The target was a DUF1493 family protein from Pseudomonas, and the sequence used may represent a single domain. Its binding site spanned three helical segments and adjoining loops, with hydrophobic side chains set among charged ones.

Target sequence: MKLASTLPDTPALRELMQLLHEEIGLPEHKTISLKTSINLDLGCNGSDAQHLMESLEERFGLELADYDAYRYFHPAGNDPHFKRNAKGRGNKVPLTIGMLYEAIRLGHWDTQALEA

Starting minibinder, 75 residues: SLRRVFREFLLQARSAKDFKEAKQAMKDFNKAFRENGLPLEDDKMMAQFLQIYRLYKSGDVEGAKRFINKALASL

Backbone model:
Amino acid sequence: MKLASTLPDTPALRELMQLLHEEIGLPEHKTISLKTSINLDLGCNGSDAQHLMESLEERFGLELADYDAYRYFHPAGNDPHFKRNAKGRGNKVPLTIGMLYEAIRLGHWDTQALEA
Amino acid sequence: SLRRVFREFLLQARSAKDFKEAKQAMKDFNKAFRENGLPLEDDKMMAQFLQIYRLYKSGDVEGAKRFINKALASL
Repeated sequence: MKLASTLPDTPALRELMQLLHEEIGLPEHKTISLKTSINLDLGCNGSDAQHLMESLEERFGLELADYDAYRYFHPAGNDPHFKRNAKGRGNKVPLTIGMLYEAIRLGHWDTQALEA
Repeated sequence: SLRRVFREFLLQARSAKDFKEAKQAMKDFNKAFRENGLPLEDDKMMAQFLQIYRLYKSGDVEGAKRFINKALASL
């Protein structure tokens, strides 16, 4: 994993990158930046995405009341009802590492603030 | 006053007997932090917060309490 040299070197970002590596794996040969999306660029979805967000909540004491998983991730593959009726199979909002970092700094999810 | 809010977190976390109670202290800190309009920008406080998390998660309650006492002394 390579981090862009302009990234802040803070305890929160280091812990976030460790969590991402543990939960979804980070490519060794690509530069990772705050603009990298975990859903679109790194392919996180389904139960992996659910576990990641639960780990974020636990590790950082993050409040997720405003978080809507459906906005960013496809449902787990074991829910056939979503597969038959899903409309947004390819159009998810990018969820970037920068958004996760800002949520940690805010202490809670705020969709408007994070996506601005 | 981020320092005062963090001190209250340290005192509550020190009274925790297990990871469940420590997580509650972390949630209360995040709520108090938001209510005071303070972004968590202090690298030292963030590092201390995360170390307390790791110690309680690993079950090292006495190590967590020793670490918290050092953090309180350094405020």

All structures and binding effects described here were computed, not measured.

The site comprised target residues T10, P11, A12 and E15, the stretch from E58 to E63, and E102 with I104 to H108. The binder met it with helices 2 and 3 and the loop between them. Each candidate was made from, and compared with, the best design at that point, called the baseline.

Y53R gave a poorer predicted binder than the starting design. The tyrosine, in helix 3, had hydrogen-bonded to target E58 and rested against both E58 and R59. The arginine variant could not be placed reliably, so loss of the ring's contacts was only a possible explanation.

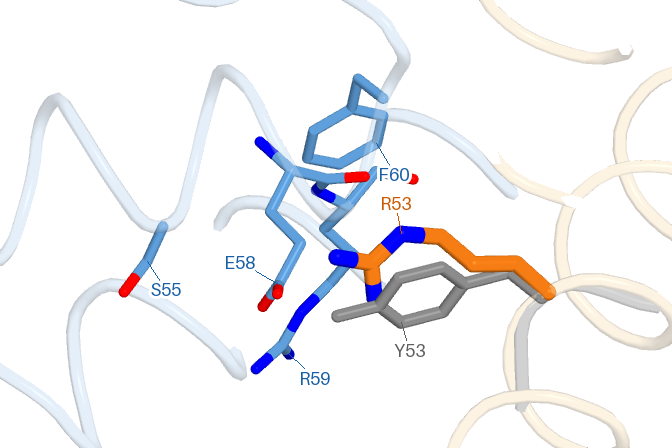
Y53R overlaid on the baseline pose near target S55, E58, R59 and F60, with the old side chain gray, the new one orange and target residues blue. Only one of the repeated predictions is pictured each time, with dashes for its possible hydrogen bonds; some don't hold up in repeat predictions, and the text doesn't count them.

With K23Y+N36Q+Y53D, predicted affinity was lower. Binder K23 in helix 2 had formed a salt bridge with target E58, whereas N36 had no persistent partner. No dependable pose emerged. Removing a positive charge and adding a negative one near E58 may have been unfavorable, but the replacements were not separated.

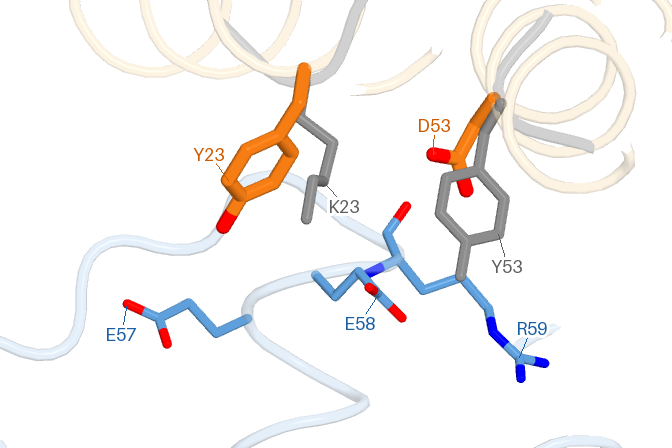
Y53D and K23Y overlaid on the baseline pose beside target E57, E58 and R59.

F19Y+E41D+Y53R was predicted to strengthen binding and became the baseline. Binder Y19 in helix 2 added a hydrogen bond to target E58, and loop residue D41 retained the salt bridge to target R105. Binder R53 paired with E58 as K23 lost that salt bridge, although R53 also lay against the like-charged target R59. Helix 2 gained contacts with target F60, G61 and G107. Since Y53R alone had been unfavorable, its effect appeared to depend on, or be outweighed by, the accompanying replacements.

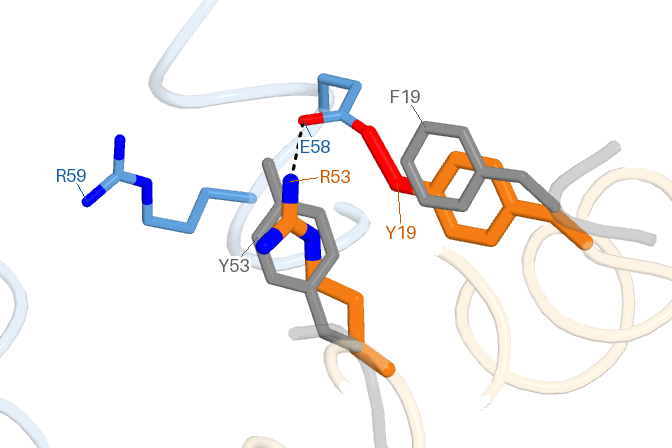
Y53R and F19Y with target E58 and R59.

The candidate L38Y+D43Q+L50H was a far poorer predicted binder. Loop residue L38 had made no lasting contact, but in helix 3, D43 had lain against target T10 and P11, and L50 against target P11, E15 and F60. A more polar histidine may have disrupted this packing, though the pose was uncertain and no single replacement could be blamed.

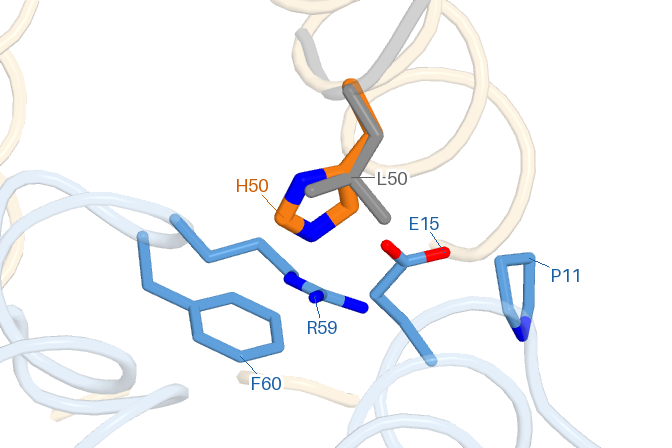
L50H superimposed on the baseline pose with target P11, E15, R59 and F60.

M26K left predicted affinity essentially unchanged and was not kept. This helix 2 position exchanged packing against target F60 for a hydrogen bond to its backbone, while binder Y19 lost its packing against target E58. The gain and losses may have cancelled.

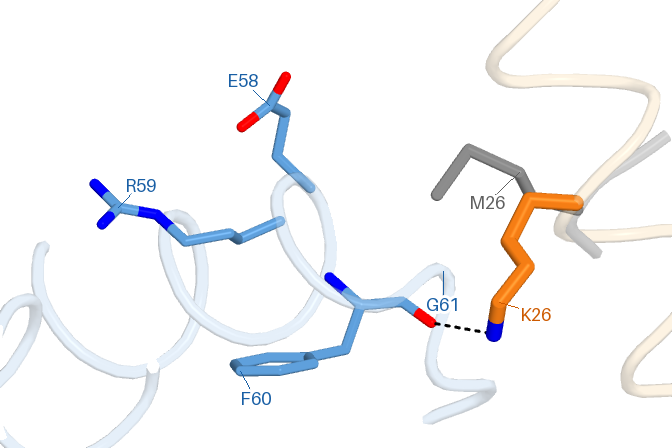
M26K beside target E58, R59, F60 and G61.

R54E was predicted to weaken binding greatly. The helix 3 arginine had formed a salt bridge with target E15. The variant had no reliable placement, but reversing the charge would be expected to turn that attraction into repulsion.

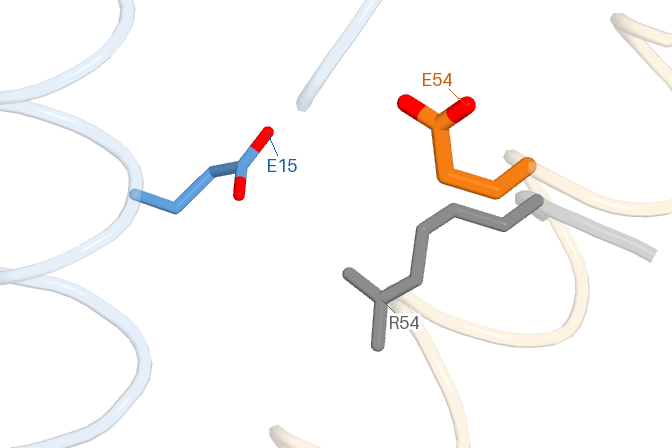
R54E and target E15.

Predicted affinity was lower for F49W. The phenylalanine in helix 3 had sat against target F60, an aromatic pairing that the larger indole may have crowded. The variant's pose was too uncertain to confirm this.

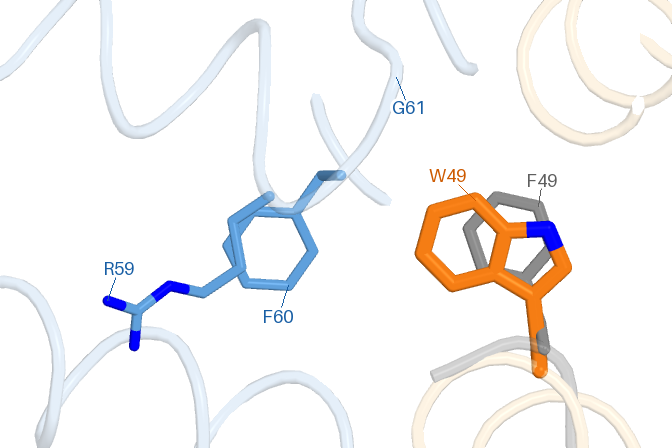
F49W near target R59, F60 and G61.

P39R produced a far better predicted binder and was carried forward. The loop proline had only grazed target R105 and L106. Arginine reached target E102 to form a salt bridge and also lay against L106. Its long aliphatic stem and charged tip apparently suited these neighboring hydrophobic and acidic residues well enough to outweigh the nearby positive charge of R105.

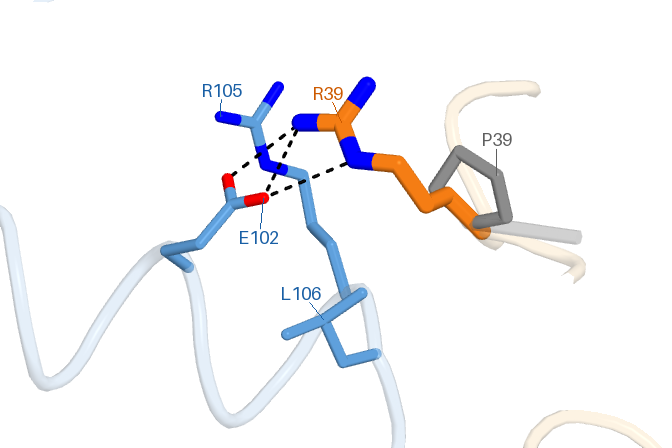
P39R with target E102, R105 and L106.

R39V lowered predicted affinity relative to this new baseline. Valine contacted target R105 but gave up both the E102 salt bridge and the L106 packing. This suggested that the benefit of arginine came from its reach and charge, beyond any effect of removing proline.

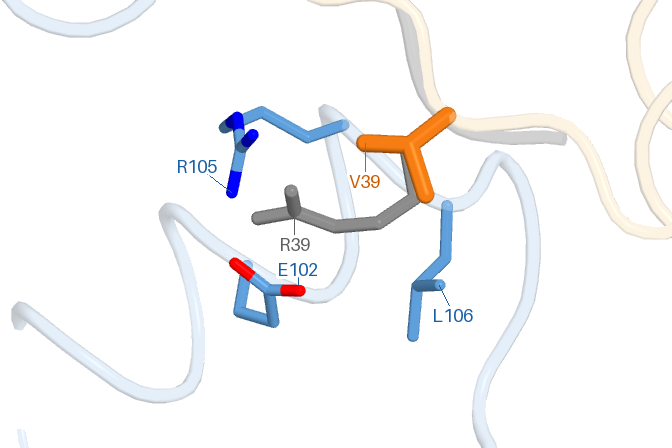
R39V with target E102, R105 and L106.

For F49Y, predicted affinity was far lower. Tyrosine still lay against target F60 and added a hydrogen bond to its backbone, but binder N30 lost its own bond to that backbone and binder M26 lost its F60 packing. New contacts from binder K23 and R53 to target E58 did not compensate. Like tryptophan, tyrosine may have been too large or too polar for this closely fitted spot.

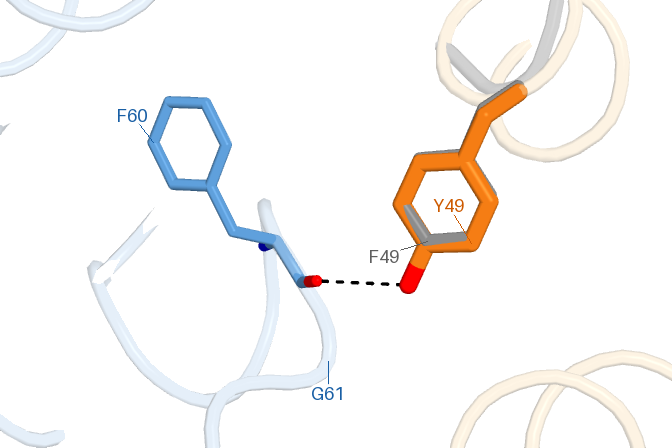
F49Y beside target F60 and G61.

K57R made little difference to predicted binding and was not retained. Both lysine and arginine at this helix 3 position only brushed target E58, consistent with a peripheral role.

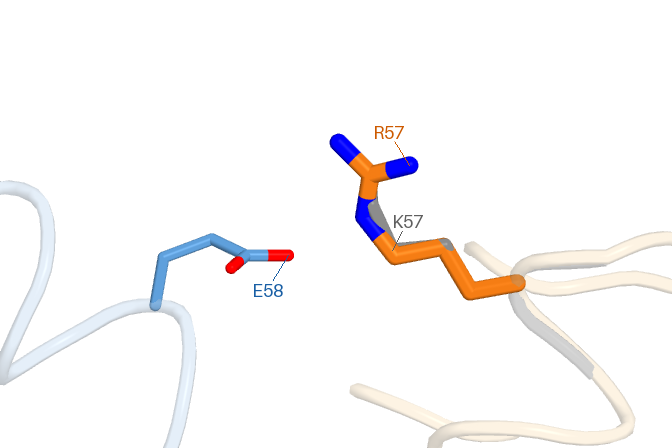
K57R and target E58.

D43F yielded a much poorer predicted binder. The aspartate, near the beginning of helix 3, had fitted against target T10 and P11. No trustworthy pose was obtained with phenylalanine. The ring may have been too bulky, or the helix may have lost the stabilization that aspartate often provides at an amino-terminal end.

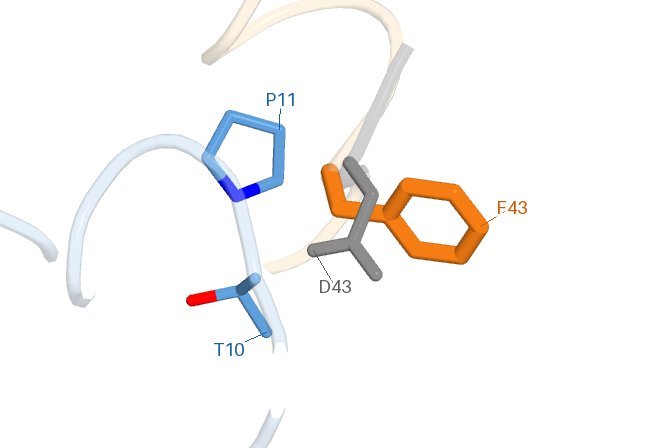
D43F near target T10 and P11.

Predicted affinity was higher with F33L, which entered the baseline. Both side chains at this helix 2 position made only marginal contact with target R105 and L106, so direct contacts did not explain the gain. Binder M46 newly met target I104, which hinted that the smaller leucine let neighboring residues settle differently.

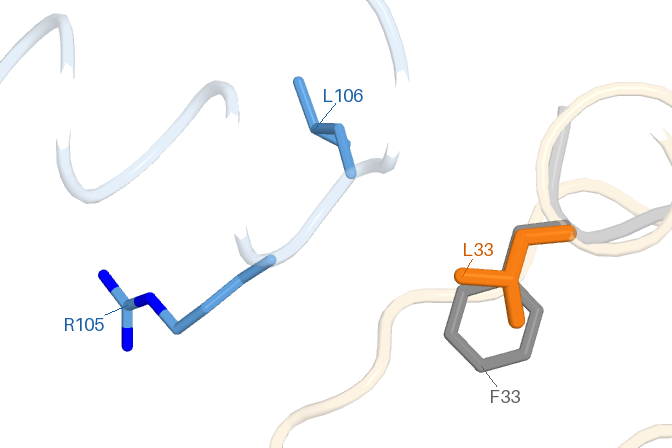
F33L beside target R105 and L106.

L50W was predicted to weaken binding sharply. Leucine had nestled against target E15 and F60. The tryptophan variant could not be positioned with confidence, plausibly because its rings exceeded the available space.

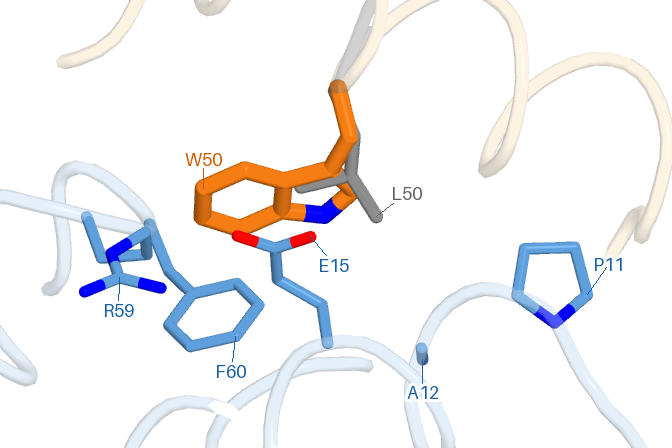
L50W overlaid on the baseline pose with target P11, A12, E15, R59 and F60.

The reversion Y19F gave a comparable predicted binder, and tyrosine stayed. Phenylalanine lost the hydrogen bond to target E58 and scarcely reached that residue. The bond therefore seemed dispensable in this background, even though it had appeared as part of a favorable combination.

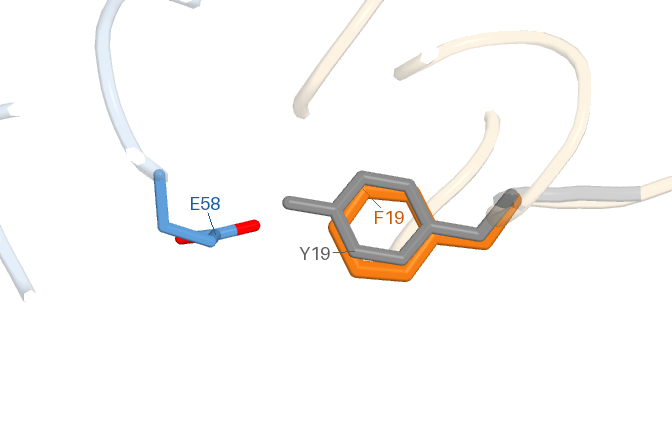
Y19F and target E58.

With K23M, predicted affinity was about the same, and the baseline was kept. Methionine rested against target E58 just as lysine had. Because the lysine no longer formed a salt bridge there, its charge probably contributed little.

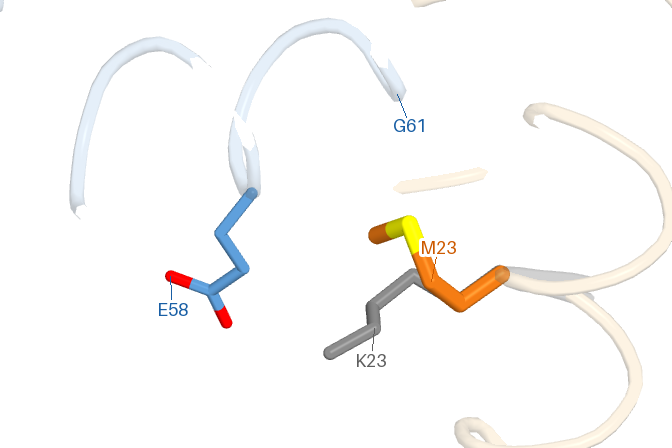
K23M near target E58 and G61.

L50S made the design a far poorer predicted binder. Serine lost contact with target F60 and only skimmed target E15, and a new contact between binder M46 and F60 did not make up the loss. Together with L50W, this suggested a need for a hydrophobic side chain of intermediate size.

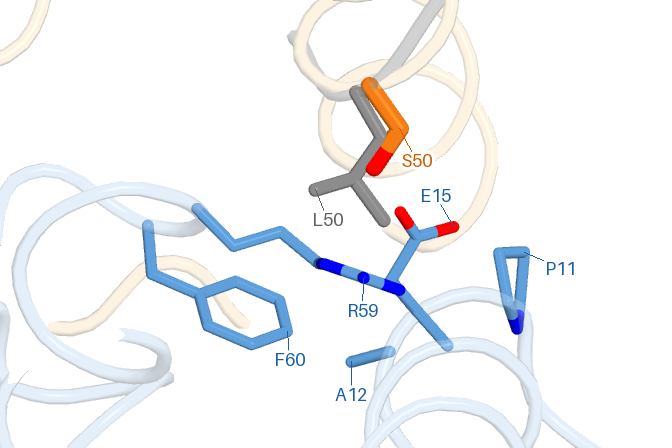
L50S with target P11, A12, E15, R59 and F60.

M46F had no appreciable effect on predicted binding and was not adopted. In helix 3, phenylalanine kept methionine's contacts with target A12 and I104 and added target F60 and R105. Binder R39 also gained packing against R105, but binder Y19 and K27 lost theirs against target E58 and G61, respectively. Closer contact in one region may have been offset by a looser fit in another.

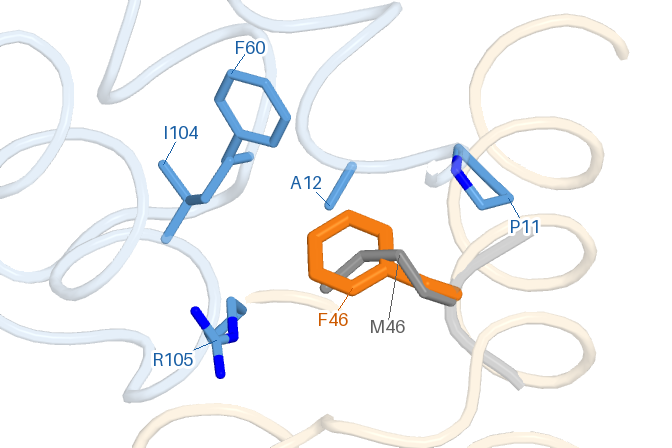
M46F among target P11, A12, F60, I104 and R105.

The best design overall carried F19Y+F33L+P39R+E41D+Y53R. It was a far better predicted binder than the starting design, and its interface was modelled with confidence.

Final sequence: SLRRVFREFLLQARSAKDYKEAKQAMKDFNKALRENGLRLDDDKMMAQFLQIRRLYKSGDVEGAKRFINKALASL

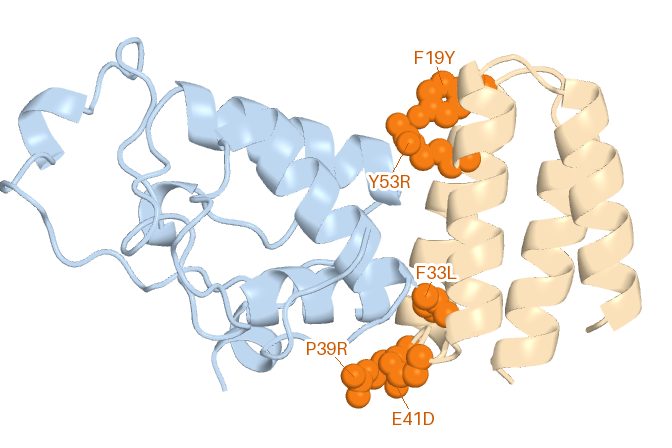
The whole final complex, with the target pale blue, the binder pale orange and side chains that differ from the start shown as orange spheres.

Taken together, the predictions favored a closely fitted hydrophobic center around target F60, with phenylalanine at binder position 49 and leucine at 50. Around it they favored complementary charges, most clearly arginine at 39 for target E102 and arginine at 54 for target E15. Aspartate was preferred at 43, beside target T10 and P11, and leucine over phenylalanine at 33. The final model also paired binder R34, D41 and R53 with target E63, R105 and E58, respectively, while binder N30 and L40 hydrogen-bonded to the target backbone, although the separate value of these contacts was not established. Arginine at 53 was favored only in combination with F19Y+E41D.

Binder positions 19, 23, 26, 46 and 57 tolerated the single replacements tried. The predictions disfavored added bulk at 43, 49 or 50, a small polar residue at 50, a short uncharged one at 39, and a negative charge facing target E15. An extra hydrogen bond or broader packing brought no predicted benefit in the single replacements where existing contacts were lost in exchange.